# Tuning a minibinder against phosphohistidine phosphatase

The target is phosphohistidine phosphatase from unclassified Gammaproteobacteria.

Target sequence: MCKDERDLIIVRHAQAEPIAYSGLDFDRTLTGLGEEHAILMARRVMSYDLKIDRFLCSPAIRTKMTALAFSREIGFQENEILYLDELYEGTFQDYLNVLSTLAKNATIIIGHNPAVQDLGNWLCGRHFQDFPPSGMMHLRSSLNQIGNISESDGILLRFEYPEIFKS

Starting binder sequence: SEELAEKIAEYVLDEVGEALENDLFGIYTFEHDGQKYDLEVSKRGDKLVVKATAYDDPEDFIMLEFDKDGNVVLLDPDGEPIQ

The predicted pose of the binder on its target:
Amino acid sequence: MCKDERDLIIVRHAQAEPIAYSGLDFDRTLTGLGEEHAILMARRVMSYDLKIDRFLCSPAIRTKMTALAFSREIGFQENEILYLDELYEGTFQDYLNVLSTLAKNATIIIGHNPAVQDLGNWLCGRHFQDFPPSGMMHLRSSLNQIGNISESDGILLRFEYPEIFKS
Amino acid sequence: SEELAEKIAEYVLDEVGEALENDLFGIYTFEHDGQKYDLEVSKRGDKLVVKATAYDDPEDFIMLEFDKDGNVVLLDPDGEPIQ
């Protein structure tokens, strides 16, 4: 029985415009390509055969737009998405603290680099050098380990991302 | 081994195929006979390359190449097809 295993899906927001009209980083929106990638990755979550029961998100516009695309595709109610200020400019420790308090059986968390990259690497004991926009790590752990989190206790099931061109 | 290569190919086609059709790439954990492998999926031209590396030995790996029709070829360490 795998009832006591917990799943965590870590998402970096999709590609965003480099600046907002307002001049405020918080207000940066997704590019058109970013919107397409958010929908694509959301549909990929559908294939993971998970019942998502917690959705945590930074309140920045680019993370919110990513989260709304995900919620619409997977059928998660938008009013149940939790927006947490500490995920906007927080460290991976802030992300760990949020997860220890709020994670459930299958949690999506959408945030920013470097925190999401540091979080994913720390949980699965890996040293990935990139966590691209729309990148998505799926981790699994035994009972309550997400809520009582230890280094390298997450099993990386998949880390998927849209093709990126490197120079 | 030939059995390992067949199981990896089956996994890629069955579990990763949808992602590949949408130009998604990634790293996957594959387990066979109690041994875990990193499957790194990448693109080489119009073909797909999968490098499966054992968790406990970075020199213990095999490489596979898939063409667009799903045909699979084993690669040597230099990335060249084995006869």

All structures here, and all verdicts on whether a mutation strengthens binding, weakens it or leaves it alone, come from computation rather than measurement.

## The first strand and the helix beside it

What does G26->F, in the binder's first strand, do to the starting design?

It is expected to reduce affinity, so the starting design remains the baseline, the best so far and the one the next step builds on. Binder G26 only grazes target F159, E160 and Y161, and with phenylalanine there the binder cannot be placed reliably. The position may have no room for a ring, or may need glycine's backbone freedom.

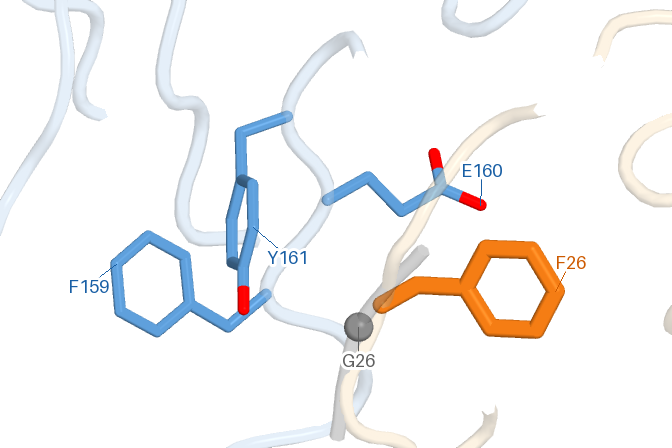
Binder G26->F beside target F159, E160 and Y161, with the old side chain gray, the new one orange and target residues blue. Dashes in these pictures mark polar contacts in a single prediction; a bond that most other predictions lack is treated as absent in the text.

How does the binder fare with L24->F and Y28->K, on the same strand?

Predicted affinity is much lower, and both mutations are dropped. In the baseline, binder L24 nestles against target L40, M41, R44 and P162, while binder Y28 lies against target R158 and E160 and hydrogen-bonds to the latter. The variant has no dependable docked structure. Crowding at 24 or the loss of a flat ring at 28 could be responsible.

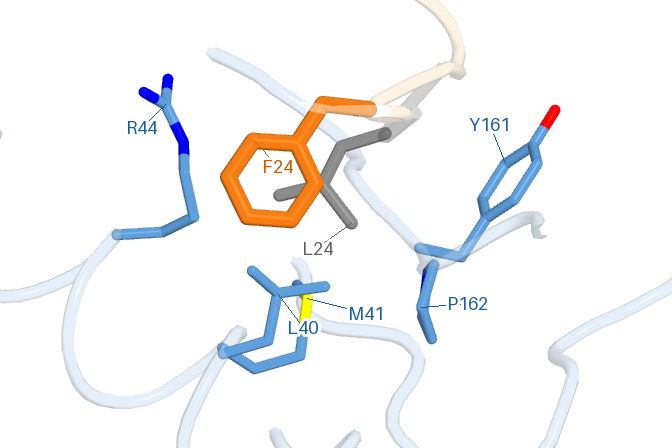
Binder L24->F among target L40, M41, R44, Y161 and P162.

What follows from E2->K and A19->F in the binder's first helix, together with K36->L in its second strand?

This step is expected to enhance affinity greatly, and all three mutations enter the baseline. Binder positions 2 and 36 make no lasting target contact before or after. Binder A19 rests against target R44, whereas F19 only brushes target R44 and E160, and binder E18 gains a salt bridge to that arginine. The helix may sit more favorably, but the contacts do not fully explain so large a gain, and no single mutation can take the credit.

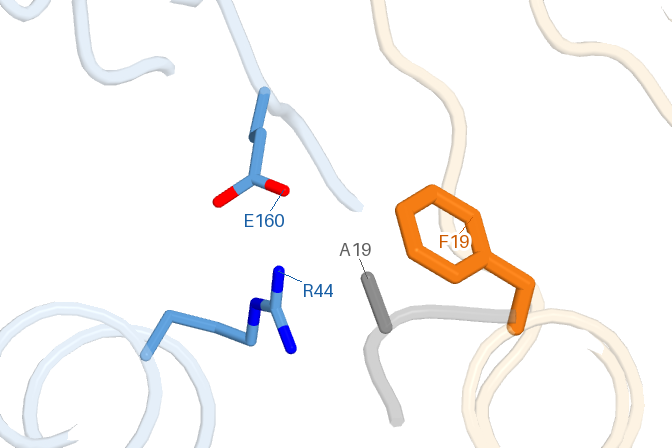
Binder A19->F near target R44 and E160.

## Around target Y161 and E163

Does D23->N, in the loop before the binder's first strand, make a difference?

Predicted affinity is essentially unchanged, and the baseline keeps D23. Asparagine removes a negative charge close to target E163 while preserving the backbone hydrogen bond to it. The apparent repulsion therefore seems to cost little.

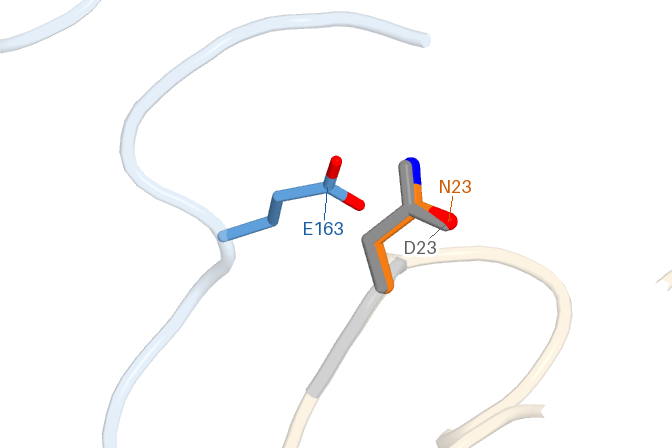
Binder D23->N next to target E163.

What happens when F25->G removes a side chain from the binder's first strand?

Predicted affinity is higher, and G25 is carried forward. The ring's contacts with target Y161 and E163 disappear, but the backbone hydrogen bond to Y161 stays. Binder F19 now settles against target R44, and binder K43 gains a hydrogen bond with target E163 that involves the backbone. Removing the bulk plausibly lets neighboring parts of the binder fit better.

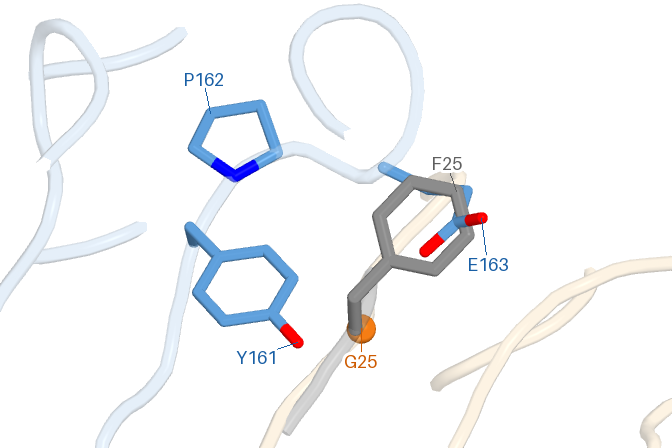
Binder F25->G alongside target Y161, P162 and E163.

## The surface formed by target R44, R158 and E160

Where does pairing E15->N in the binder's first helix with Y28->N in its first strand lead?

The pair is expected to reduce affinity sharply, and the baseline stands. Beforehand, binder E15 forms a salt bridge with target R44, and binder Y28 covers target R158 and E160. Asparagine supplies neither the charge nor the ring. With no trustworthy model of the new complex, this step cannot show which loss matters more.

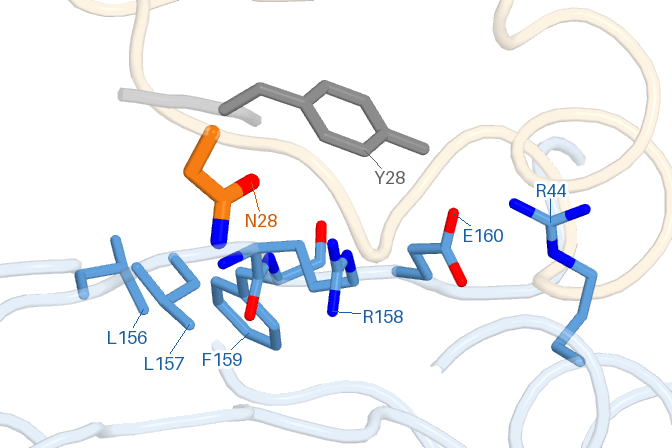
Binder Y28->N, laid onto the earlier design's pose, with target R44 and L156 through E160.

What is the effect of Y28->F, which takes the hydroxyl off that binder ring?

Predicted affinity holds about level, so Y28 stays. Phenylalanine still lies against target R158 and E160, although the hydrogen bond to E160 goes, as does the contact of binder L24 with target L40. The hydroxyl appears dispensable as long as the ring remains.

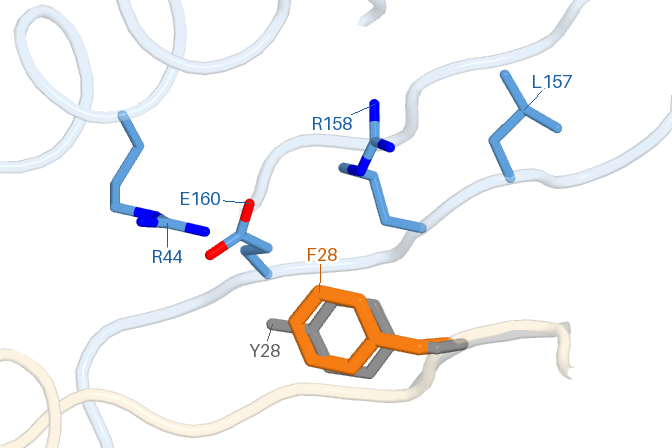
Binder Y28->F with target R44, L157, R158 and E160.

How do F19->L in the binder's first helix and V41->Y in its second strand turn out?

They lower predicted affinity and are set aside. Binder L19 only skims target R44, where F19 makes firm contact. Binder V41 scarcely reaches target E163, while Y41 leans on target E160 and hydrogen-bonds to it. Binder Y28 loses its hold on E160 and bonds to target R44 instead, and binder S42 meets target K166. The new tyrosine may displace Y28, though losing the F19 ring could matter as much.

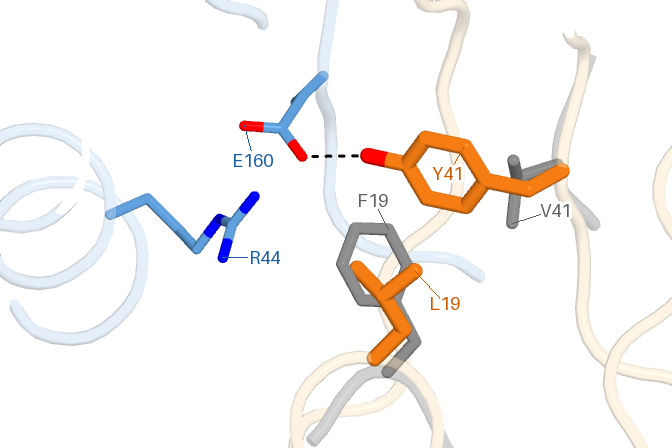
Binder F19->L and V41->Y near target R44 and E160.

## The two strands and a flanking loop

What comes of L24->P in the binder's first strand, with E40->K and S42->E in its second?

Predicted affinity is far lower, and none is kept. Proline gives up leucine's contacts with target L40 and R44 and merely grazes target Y161, P162 and E163. Binder K40 gains a faint touch on target Y161, and position 42 loses one on target E163. Binder E18 also loses its salt bridge to target R44, although binder E15 gains links to target R44 and R158. Losing leucine's hydrophobic fit is a likely cause, but the charge changes may contribute.

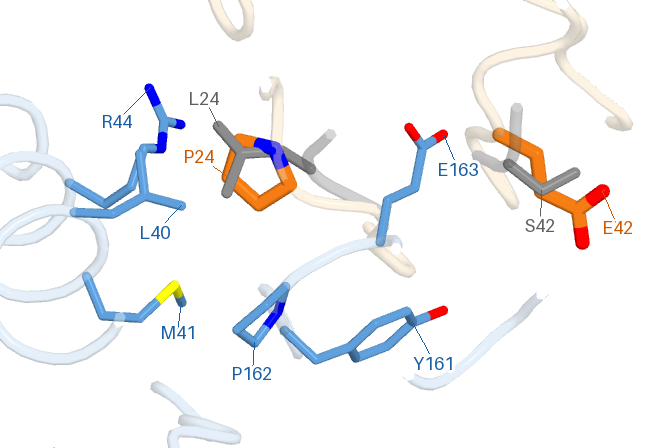
Binder L24->P and S42->E with target L40, M41, R44 and Y161 through E163.

And if the binder's strands receive G25->W and S42->K?

A large reduction in affinity is expected, leaving the baseline as it is. Tryptophan keeps the backbone bond to target Y161 and spreads over target F159, Y161, E163 and K166, while binder K42, like serine, hardly meets E163. Binder E15 gains contacts with target R44 and R158, but binder E18 loses its bridge to R44 and binder K43 loses its hold on target E163. Together with the glycine result, this suggests that bulk at 25 disturbs the surrounding fit, though K42 may share the blame.

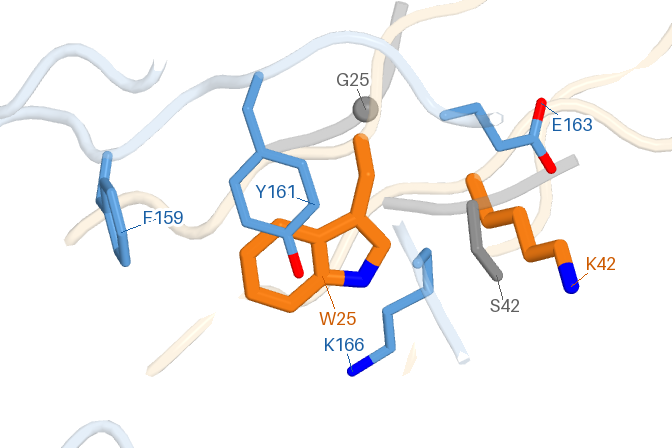
Binder G25->W and S42->K beside target F159, Y161, E163 and K166.

How does the design respond to Y55->E in a binder loop?

Affinity is expected to stay much the same, and Y55 is retained. Both side chains make only glancing contact with target R126. Glutamate could in principle pair with that arginine, but no salt bridge appears.

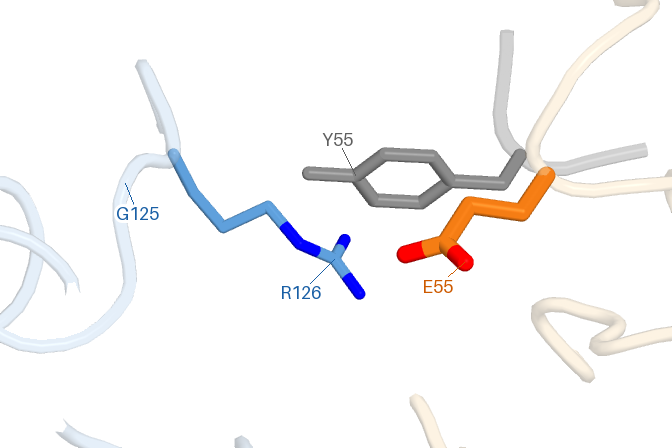
Binder Y55->E near target G125 and R126.

What do E15->D, L24->H and S42->T do across the binder's first helix and two strands?

Together they are expected to reduce affinity considerably, and they are discarded. The shorter D15 loses the salt bridge to target R44. Binder H24 touches and hydrogen-bonds to that arginine but lacks leucine's contact with target L40. Binder T42 meets target K166 and binder E40 bonds to target S167, yet binder F19 and N22 lose their grip on target R44 and L40, respectively. Histidine may suit this partly hydrophobic patch poorly, although its effect is not isolated.

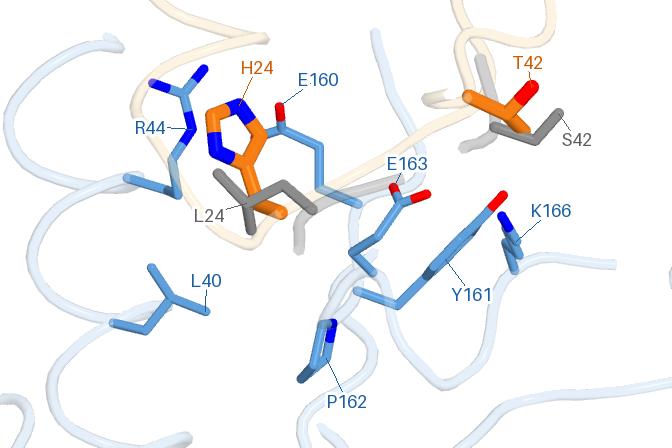
Binder L24->H and S42->T with target L40, R44, E160 through E163, and K166.

## Along target L156 to E160

What does the binder mutation Y28->N do on its own?

Predicted affinity falls steeply, so tyrosine stays. Asparagine only brushes target L157, R158 and E160, and a new contact between binder F19 and target E160 evidently does not compensate. Since phenylalanine is tolerated, the likely requirement is a broad ring lying across the target's long arginine and glutamate side chains.

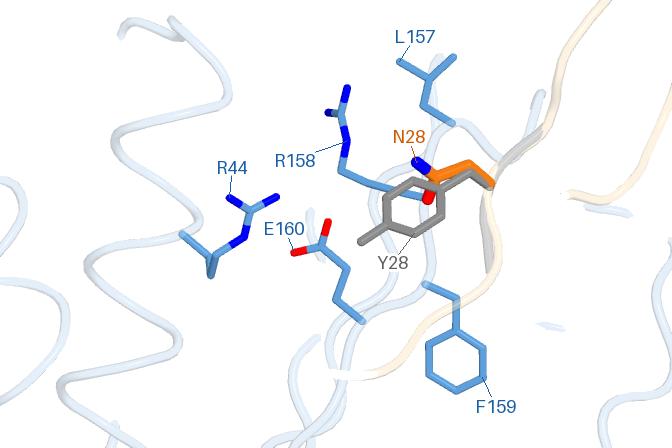
Binder Y28->N with target R44 and L157 through E160.

What results from E15->M in the binder's first helix and T29->P in its first strand?

The combination is expected to enhance affinity and becomes the baseline. Binder T29 hydrogen-bonds to the backbone of target L156 and L157, while proline, which has no backbone NH, instead presses against L156. Binder M15 gives up the salt bridge to target R44 and has no steady partner. Binder L24 also loses contact with target L40, and binder K43 with target E163. Proline's nonpolar ring and rigidity may outweigh these losses, but the contacts alone do not explain the gain.

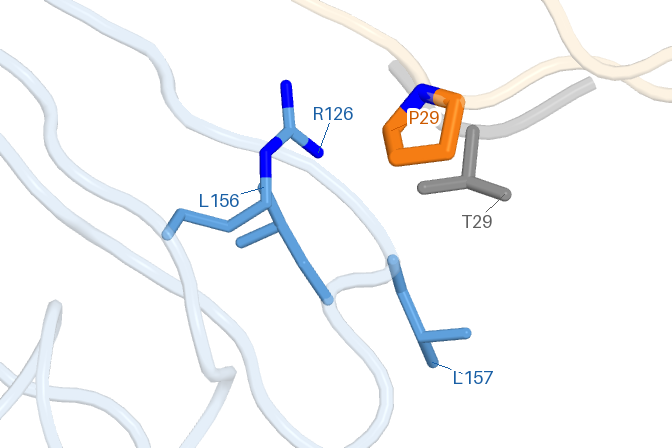
Binder T29->P beside target R126, L156 and L157.

How does the binder do with F19->I in the helix and the reversal P29->T in the strand?

Predicted affinity is much lower, and the baseline keeps F19 and P29. Isoleucine loses the ring's contact with target R44. Threonine restores the hydrogen bonds to target L156 and L157, and binder L24 regains target L40. The result fits a preference for F19, P29 or both.

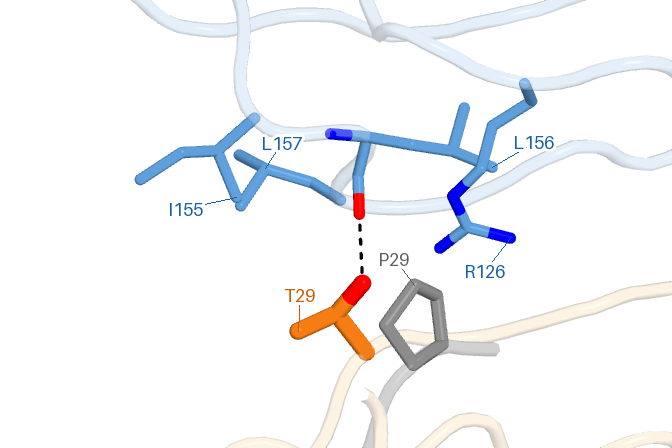
Binder P29->T beside target R126, I155, L156 and L157.

## The whole interface

The best design carries E2->K, E15->M, A19->F, F25->G, T29->P and K36->L. Its predicted affinity is far higher than that of the starting design, and its interface is modelled with confidence.

Final binder sequence: SKELAEKIAEYVLDMVGEFLENDLGGIYPFEHDGQLYDLEVSKRGDKLVVKATAYDDPEDFIMLEFDKDGNVVLLDPDGEPIQ

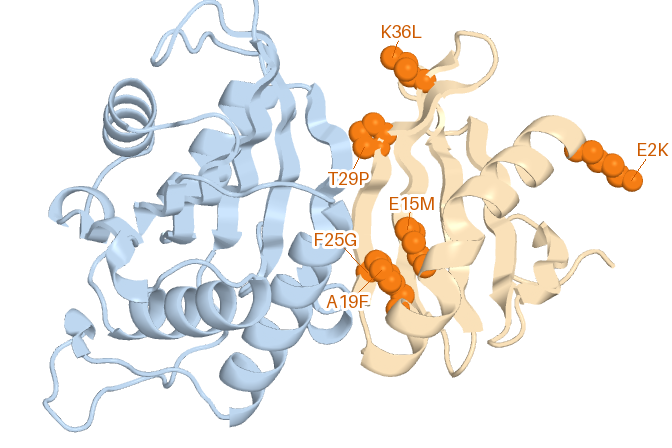
The whole final complex, with the target pale blue, the binder pale orange and side chains that differ from the start as orange spheres.

The predictions favor a binder that pairs with the target's strand, with backbone hydrogen bonds from binder D23, G25 and I27 to target E163, Y161 and F159. Along that stretch they favor glycine over large rings at 25 and 26, and an aromatic residue at 28 against target R158 and E160. The best design also places nonpolar I27 against target F128 and F159, and P29 against target L156, though I27 is never varied and proline is never tested alone.

Target R44 is met by the binder's acidic E18, aromatic F19 and aliphatic L24, with the preferences at 19 and 24 resting on combined mutations. Binder N22 touches target L40, while binder D38 and Y55 offer target R126 a salt bridge and a hydrogen bond.

The predictions disfavor bulk at binder positions 25 and 26, losing the ring at 28, and the tested combinations that replace F19 or L24. They give no consistent reward for extra hydrogen bonds or salt bridges, so the shape of the fit appears to be the better guide.